Study questions on an antibody against a phage related protein from Bartonella

The target is a phage related protein from Bartonella, possibly shown here as a single domain: MKADMDKIIREEARLIILKGLACERSETLSSAMIERLLYSYGIRRDGDFVRNELAWMEDQGAVTLKCMGSVLIAALTERGARHLDRSFSIEGIKRPKRSSIKDEVKDAQGRSWTVNSD
The starting antibody, heavy chain then light chain, with residues numbered sequentially along each chain: VH: EVKLLESGGGLVKPGGSLKLSCTASGISISVAWMSWVRQIPEKRLEWVASISYEGILYYPDSVAGRFTISRDNVRNILYLQMSSLRSEDTALYYCARGGPLPYWGQGTLVTVSS VL: DIVMTQAAFSNPVTLGTSASISCRSTKSLLNSDGLTYLYWYLQKPGQSPQLLIYQGPFRASGVPNRFSSSGSGTDFTLRISRVEAEDVGVYYCAQLNQTSSTFGGGTKLEIK
Every structure and every outcome below is computed, and no experiment stands behind any of them.

Trial 1. The starting design is the best design so far. Two light-chain mutations are made together: Y37S in CDR-L1 and F58Y in CDR-L2. Do they help or hurt?
Result: The pair is predicted to bind better, and it becomes the best design so far. Light-chain Tyr37 rested against target Ser26, and Ser37 has no lasting contact. Light-chain Tyr58 stays against target Lys66 but gives up Ile73. Elsewhere, heavy-chain Trp33 gains target Cys23 and loses Glu27, while heavy-chain Pro100 reaches Ser26. These exchanges do not clearly explain the gain, and the two mutations cannot be separated.

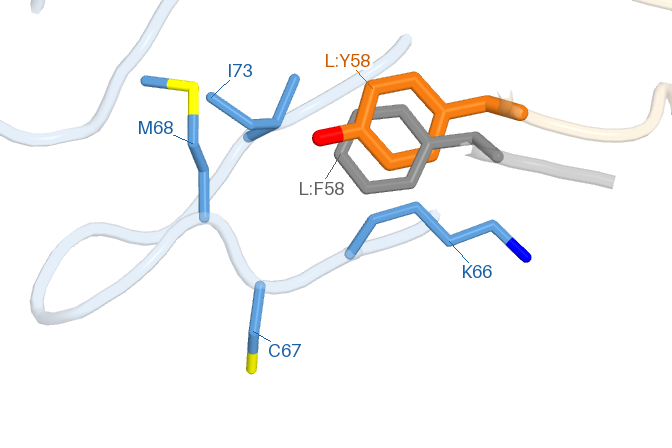
Close-up of light-chain F58Y, with the old side chain gray, the new one orange, and target residues Lys66, Cys67, Met68 and Ile73 blue. Throughout, dashed lines are the polar contacts of just the one model drawn; the description keeps to bonds found in a majority of the models.

Trial 2. The best design so far receives one heavy-chain mutation in CDR-H1, S30M. What does a longer, greasier side chain do here?
Result: It is predicted to be harmless, with no real change, so the best design so far stays. Heavy-chain Ser30 only grazed target Ser99 and Ile101, and Met30 holds neither. Heavy-chain Trp33 loses its contacts with target Cys23, while heavy-chain Val31 gains Leu84. Probably little changes because this side chain contributed little to begin with.

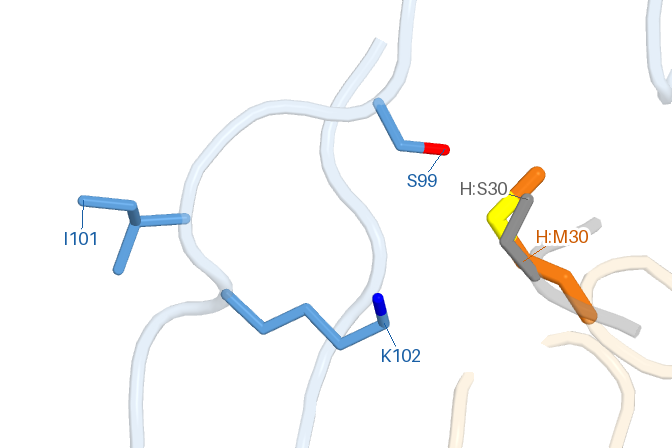
Close-up of heavy-chain S30M, with target residues Ser99, Ile101 and Lys102.

Trial 3. Two mutations go into the best design so far: heavy-chain Y53I in CDR-H2 and light-chain Y58N in CDR-L2. Can both positions do without their aromatic rings?
Result: By the model, this version is less likely to bind, and it is set aside. Heavy-chain Ile53 still covers target Ala22 and Cys23, as Tyr53 did. Light-chain Asn58 keeps only a glancing touch on target Lys66. Heavy-chain Trp33 also loses hydrogen bonds to the backbone of target Ala22 and Glu24. Losing two broad aromatic side chains may be the cause, but the trial cannot say which matters more.

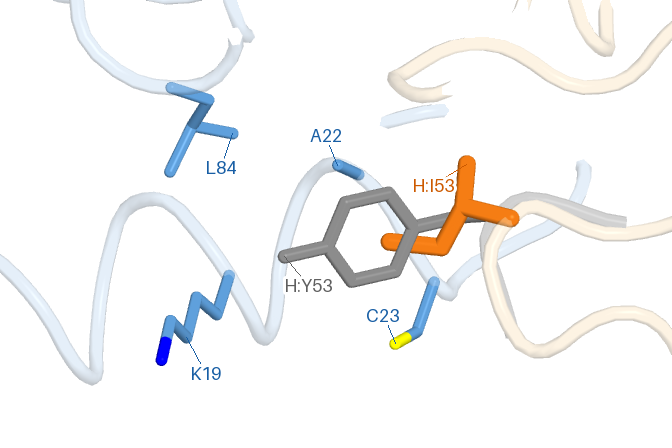
Close-up of heavy-chain Y53I, with target residues Lys19, Ala22, Cys23 and Leu84.

Trial 4. The best design so far takes heavy-chain G99S in CDR-H3 and light-chain Y54R, a framework position beside CDR-L2. Is so small a change as glycine to serine tolerated in this company?
Result: The pair is predicted to be very harmful, and the best design so far stays. The model no longer settles on a binding arrangement it trusts, so new contacts cannot be read. Before, the backbone of heavy-chain Gly99 hydrogen-bonded to target Arg25 and Glu27, and light-chain Tyr54 lay against target Thr28. An added side chain at 99 may crowd that backbone contact, though Y54R could share the blame.

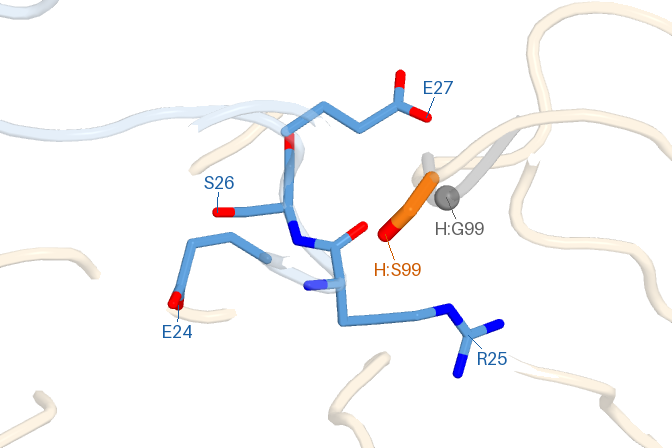
Close-up of heavy-chain G99S, laid onto the earlier design's pose, with target residues Glu24, Arg25, Ser26 and Glu27.

Trial 5. Two CDR-L1 mutations enter the best design so far, light-chain L35G and Y39K. What happens when one side chain is removed and another becomes charged?
Result: Binding is predicted to be far worse, so neither mutation is kept. Light-chain Leu35 sat on target Ile73, whereas Gly35 just brushes Met68. Light-chain Tyr39 had a slight touch on target Ser26, and Lys39 has none. The whole binder also settles differently, losing contacts with target Lys106, Ser26 and Thr28. Glycine probably leaves the nonpolar patch uncovered, but the effect of Y39K is not isolated.

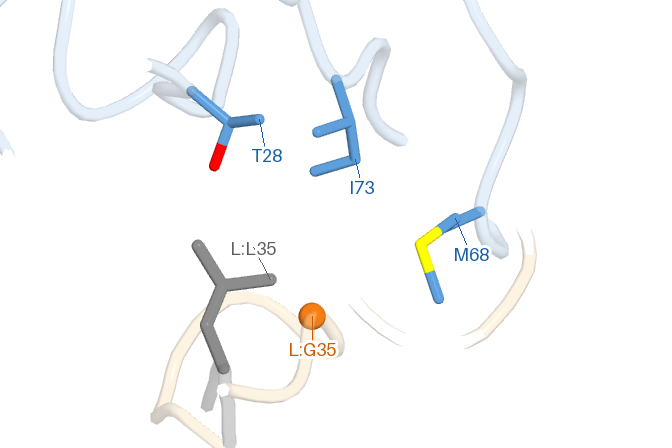
Close-up of light-chain L35G, with target residues Thr28, Met68 and Ile73.

Trial 6. A single mutation, light-chain D33I in CDR-L1, is tried on the best design so far. Is a nonpolar side chain an improvement over an acidic one?
Result: No, it is predicted to be harmful, and the best design so far is unchanged. Light-chain Asp33 merely grazed target Met68, while Ile33 makes fuller contact with target Met33. Meanwhile light-chain Tyr54 loses target Thr28, light-chain Gln55 loses its hydrogen bond to Ser26, and heavy-chain Pro100 loses Glu27. The new nonpolar contact probably does not repay those losses.

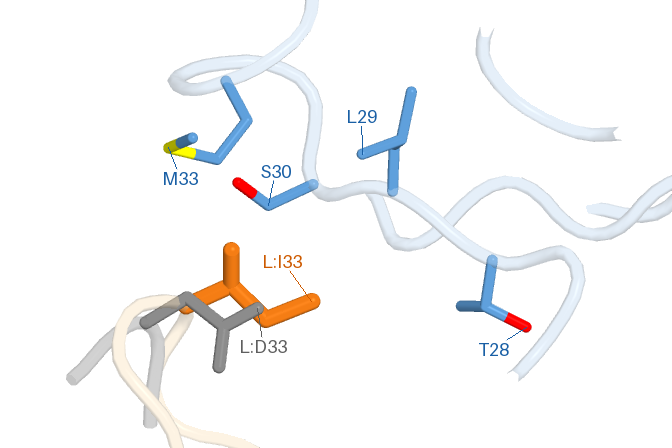
Close-up of light-chain D33I, with target residues Thr28, Leu29, Ser30 and Met33.

Trial 7. Three mutations join the best design so far: heavy-chain S30F in CDR-H1, heavy-chain P100I in CDR-H3 and light-chain Y39Q in CDR-L1. Does the extra bulk pay off?
Result: The trio is predicted to bind worse and is not carried forward. Heavy-chain Phe30 does gain target Asp85, Ile101 and Lys102. Heavy-chain Ile100 keeps Ser26 but loses Glu27, which Pro100 also touched, and light-chain Gln39 loses the slight touch on Ser26. More contact at one position evidently need not improve the whole, and no single mutation can be blamed.

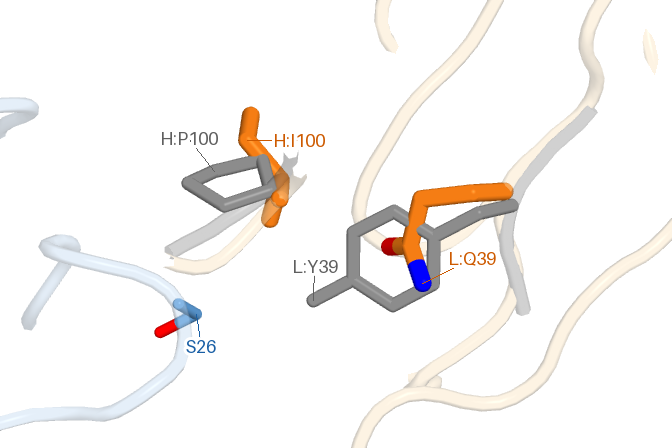
Close-up of heavy-chain P100I and light-chain Y39Q, with the old binder laid onto the new pose and target residue Ser26 drawn.

Trial 8. The best design so far is given heavy-chain E54Q in CDR-H2, heavy-chain P100L in CDR-H3 and light-chain Y58K in CDR-L2. How does this mixture fare?
Result: It is much less likely to bind, by the model, and the best design so far stays. Heavy-chain Gln54 keeps target Cys23 and adds Trp113. Heavy-chain Leu100 holds Ser26 but not Glu27, and light-chain Lys58 drops target Lys66 altogether as the binder shifts. Repulsion between the two lysines is a plausible contributor, but the three effects remain tangled.

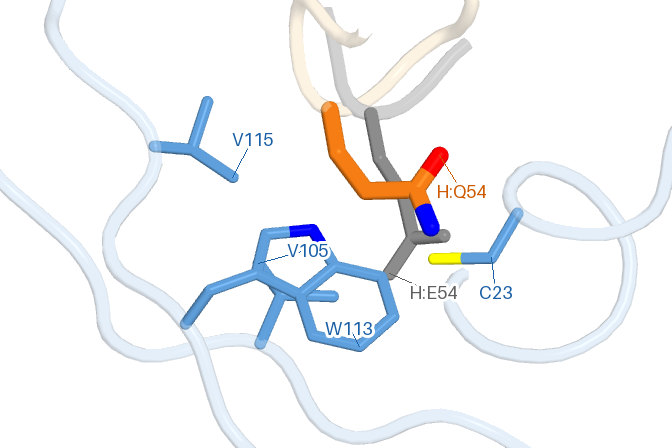
Close-up of heavy-chain E54Q, with the old binder laid onto the new pose and target residues Cys23, Val105, Trp113 and Val115 drawn.

Trial 9. One CDR-H1 mutation, heavy-chain V31L, is made in the best design so far. Does a slightly larger nonpolar side chain matter?
Result: It is predicted to be helpful, and this version becomes the best design so far. Yet heavy-chain Leu31 touches target Leu84 and Asp85 only lightly, where Val31 sat firmly on Asp85. Light-chain Tyr58 gains target Ile73 and a hydrogen bond to the backbone of Cys67, while heavy-chain Trp33 loses Cys23. The local contacts do not explain the improvement.

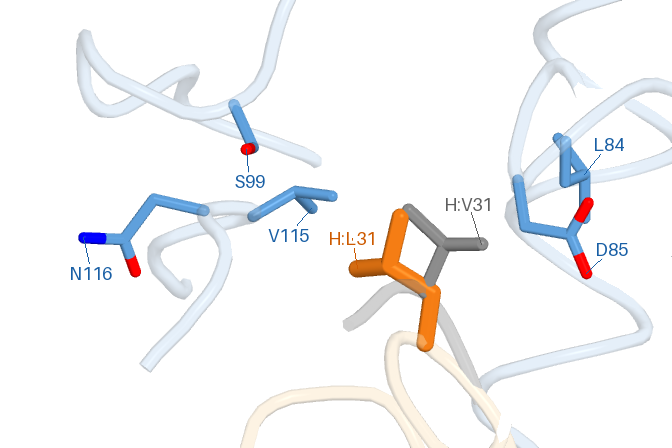
Close-up of heavy-chain V31L, with target residues Leu84, Asp85, Ser99, Val115 and Asn116.

Trial 10. The new best design so far takes heavy-chain G99T in CDR-H3, light-chain D33V in CDR-L1 and light-chain S101F in CDR-L3. Will the interface absorb all three?
Result: Binding is predicted to be far worse, and all three are dropped. No trustworthy arrangement emerges from the model. At stake were the backbone hydrogen bonds of heavy-chain Gly99 to target Arg25 and Glu27, and the hydrogen bond of light-chain Ser101 to Arg25. Crowding by a side chain at 99 is again a reasonable suspicion, not an isolated cause.

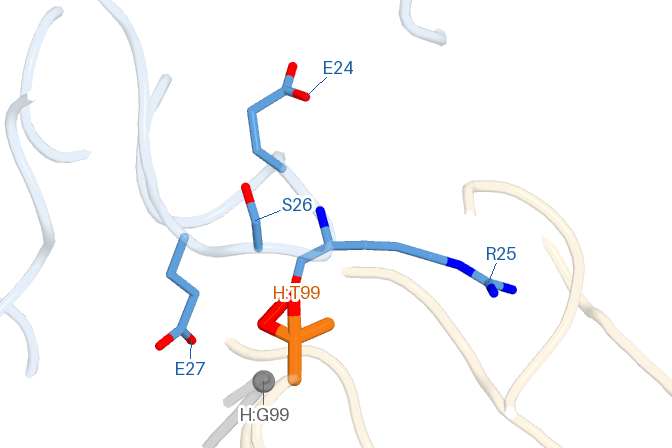
Close-up of heavy-chain G99T, with target residues Glu24, Arg25, Ser26 and Glu27.

Trial 11. Heavy-chain I29V, in CDR-H1, is the only mutation made to the best design so far. Does trimming this side chain change anything?
Result: It is predicted to be harmless, about level with the best design so far, which stays as it was. Neither heavy-chain Ile29 nor Val29 has a lasting contact with the target. The swap is also between two similar nonpolar side chains, which probably explains the small effect.

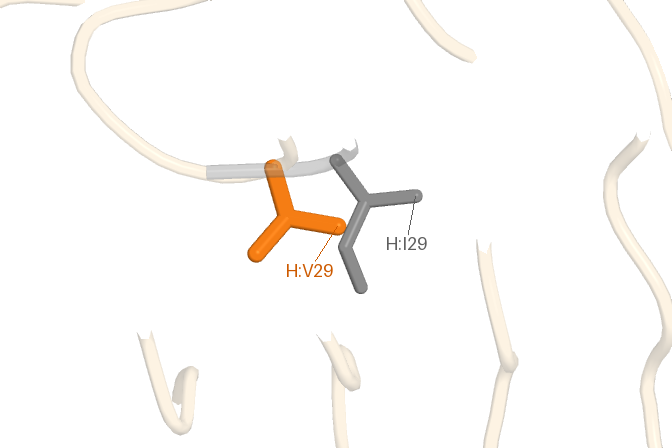
Close-up of heavy-chain I29V, where no target residue is close enough to be drawn.

Trial 12. Now heavy-chain I29V is combined with heavy-chain E54Q in CDR-H2 and light-chain Y58F in CDR-L2, all on the best design so far. What does the combination do?
Result: The trio is predicted to bind better and becomes the best design so far. Heavy-chain Glu54 only skimmed target Cys23, while Gln54 rests on Cys23, Trp113 and Val115. Light-chain Phe58 keeps target Lys66 and Ile73 but loses the hydrogen bond to the backbone of Cys67. Heavy-chain Ser30 and Leu31 gain Ser117, and heavy-chain Ile56 gains Trp113. An uncharged side chain may suit the nonpolar surface near 54 better, though the credit is shared.

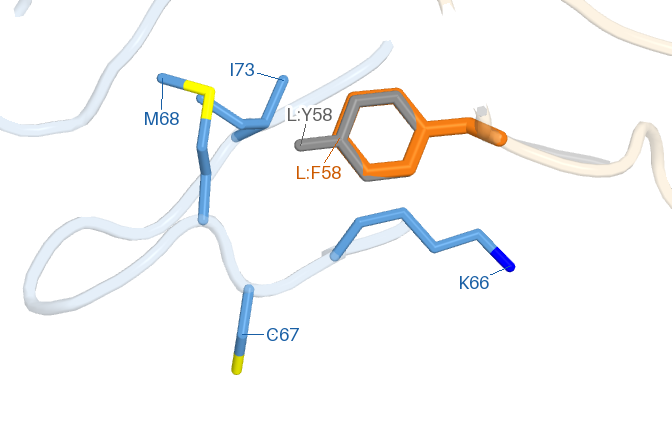
Close-up of light-chain Y58F, with target residues Lys66, Cys67, Met68 and Ile73.

Trial 13. Two mutations are tested on the best design so far: heavy-chain Y103S in CDR-H3 and light-chain S101Y in CDR-L3. Is either loop sensitive?
Result: Together they are predicted to be harmless, making no clear difference, and the best design so far stays. Heavy-chain Tyr103 had only a faint touch on target Glu78, which Ser103 lacks. Light-chain Ser101 hydrogen-bonded to target Arg25, and Tyr101 lies against it instead. Other contacts with Arg25 are both gained and lost, so the exchange probably balances out.

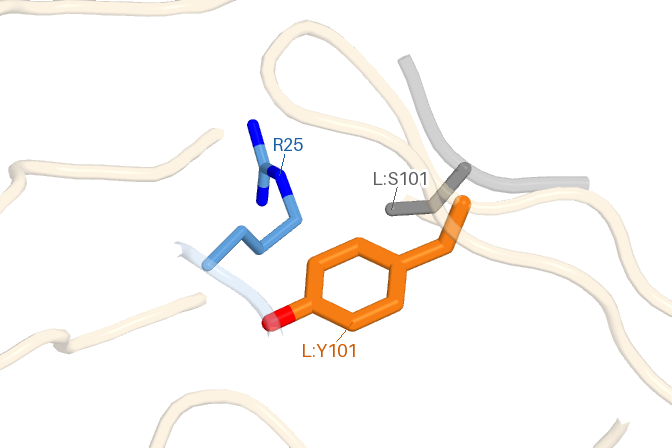
Close-up of light-chain S101Y, with target residue Arg25.

Trial 14. Heavy-chain P100D and Y103F, both in CDR-H3, are joined by light-chain F58M in CDR-L2 on the best design so far. Can the interface take an acid at 100 and lose a ring at 58?
Result: The set is predicted to be very harmful and is discarded. Heavy-chain Asp100 keeps target Ser26 but not Glu27, and light-chain Met58 keeps Ile73 but not Lys66. Heavy-chain Phe103 lacks even the faint touch on Glu78, and the binder shifts, losing Ser117 among others. Repulsion between Asp100 and nearby Glu27 may contribute, but the mutations are not separated.

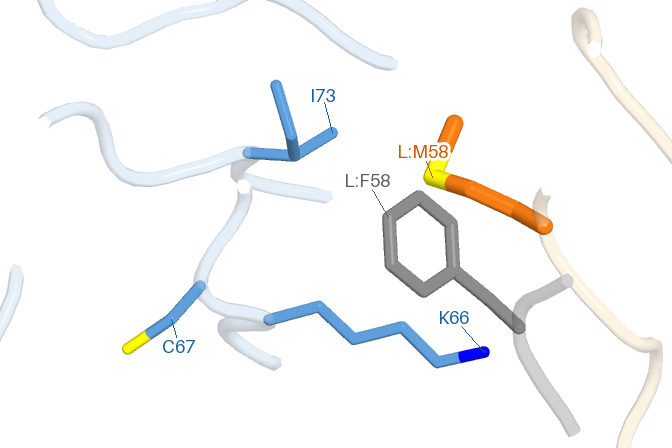
Close-up of light-chain F58M, with target residues Lys66, Cys67 and Ile73.

Trial 15. The best design so far receives heavy-chain S30T in CDR-H1 and light-chain Y39F in CDR-L1. Do these two conservative mutations move the prediction?
Result: Hardly: they are predicted to be harmless, and the best design so far remains. Heavy-chain Thr30 stays on target Ser117, as Ser30 did, and adds a hydrogen bond to its backbone. Light-chain Phe39 touches Ser26 more firmly than Tyr39. Heavy-chain Arg97, however, loses some contact with Glu78. Both replacements resemble the originals, which may be why little changes.

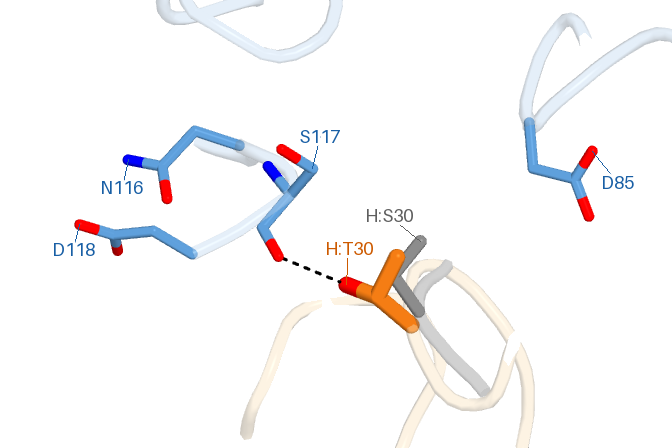
Close-up of heavy-chain S30T, with target residues Asp85, Asn116, Ser117 and Asp118.

Trial 16. Three mutations are placed on the best design so far: heavy-chain Y53D in CDR-H2, heavy-chain G99Y in CDR-H3 and light-chain N97H in CDR-L3. What is the effect?
Result: This version is far less likely to bind, by the model, so the best design so far stays. Again no arrangement can be trusted. Heavy-chain Tyr53 had covered target Ala22, Cys23 and Val115, Gly99 had made its two backbone hydrogen bonds, and light-chain Asn97 had just touched Arg25. A charged Asp53 probably suits that largely nonpolar patch poorly, but a bulky Tyr99 may matter as much.

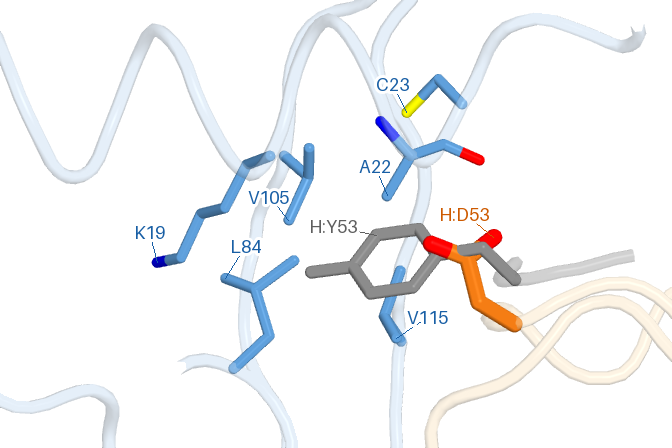
Close-up of heavy-chain Y53D, laid onto the earlier design's pose, with target residues Lys19, Ala22, Cys23, Leu84, Val105 and Val115.

Trial 17. A single CDR-H2 mutation, heavy-chain S50R, is made in the best design so far. Is a long, positive side chain welcome?
Result: It is predicted to bind worse, and the mutation is not kept. Heavy-chain Ser50 only grazed target Arg25, whereas Arg50 presses against it. Light-chain Gln98 loses its hydrogen bond to the backbone of Arg25, while heavy-chain Tyr103 gains Glu78. Two positive charges brought together probably account for the decline.

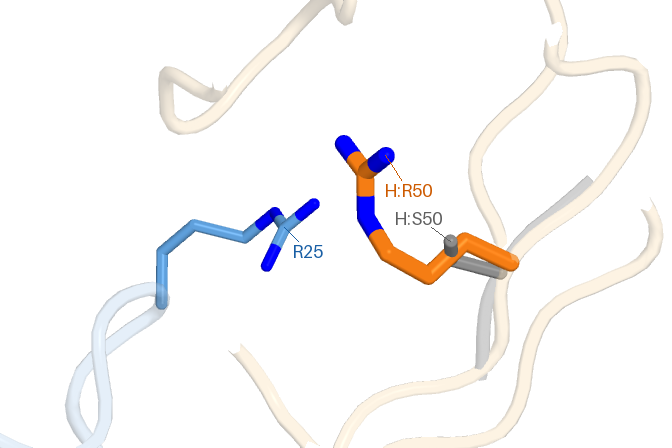
Close-up of heavy-chain S50R, with target residue Arg25.

The overall best is the design from trial 12, predicted to bind far better than the start. It differs by heavy-chain I29V, V31L and E54Q and light-chain Y37S; light-chain 58 is phenylalanine again: VH: EVKLLESGGGLVKPGGSLKLSCTASGISVSLAWMSWVRQIPEKRLEWVASISYQGILYYPDSVAGRFTISRDNVRNILYLQMSSLRSEDTALYYCARGGPLPYWGQGTLVTVSS VL: DIVMTQAAFSNPVTLGTSASISCRSTKSLLNSDGLTSLYWYLQKPGQSPQLLIYQGPFRASGVPNRFSSSGSGTDFTLRISRVEAEDVGVYYCAQLNQTSSTFGGGTKLEIK

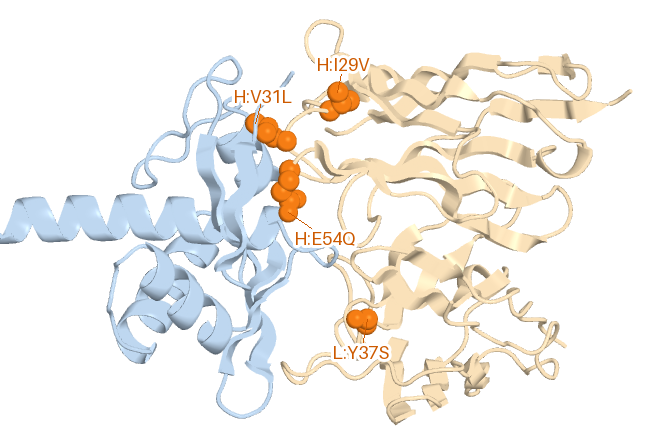
The whole final complex, with the target pale blue, the binder pale orange, and the side chains that differ from the start as orange spheres.

What does this target want from a binder? The predictions favor glycine at heavy-chain 99, where the backbone meets target Arg25 and Glu27; serine, threonine and tyrosine each appear in a far worse set, though never alone. They favor an aromatic side chain at light-chain 58, beside target Lys66 and Ile73: Tyr and Phe both occur in improved designs, while Asn, Lys and Met occur only in worse combinations. Tyrosine at heavy-chain 53 and leucine at light-chain 35 look worth keeping over nonpolar target surface, with the same doubt about combined mutations.

Leucine at heavy-chain 31 is favored on its own evidence, though its contacts do not say why. Glutamine at heavy-chain 54 reaches target Trp113 and Val115 in the best design, but it also appears in a failed trio, so its benefit is unproven. Proline at heavy-chain 100 is the cautious choice, since every set replacing it is predicted to be worse. Heavy-chain 29 and 30 tolerate some modest changes. The clearest things to avoid, each tested alone, are added positive charge at heavy-chain 50, facing target Arg25, and isoleucine in place of aspartate at light-chain 33.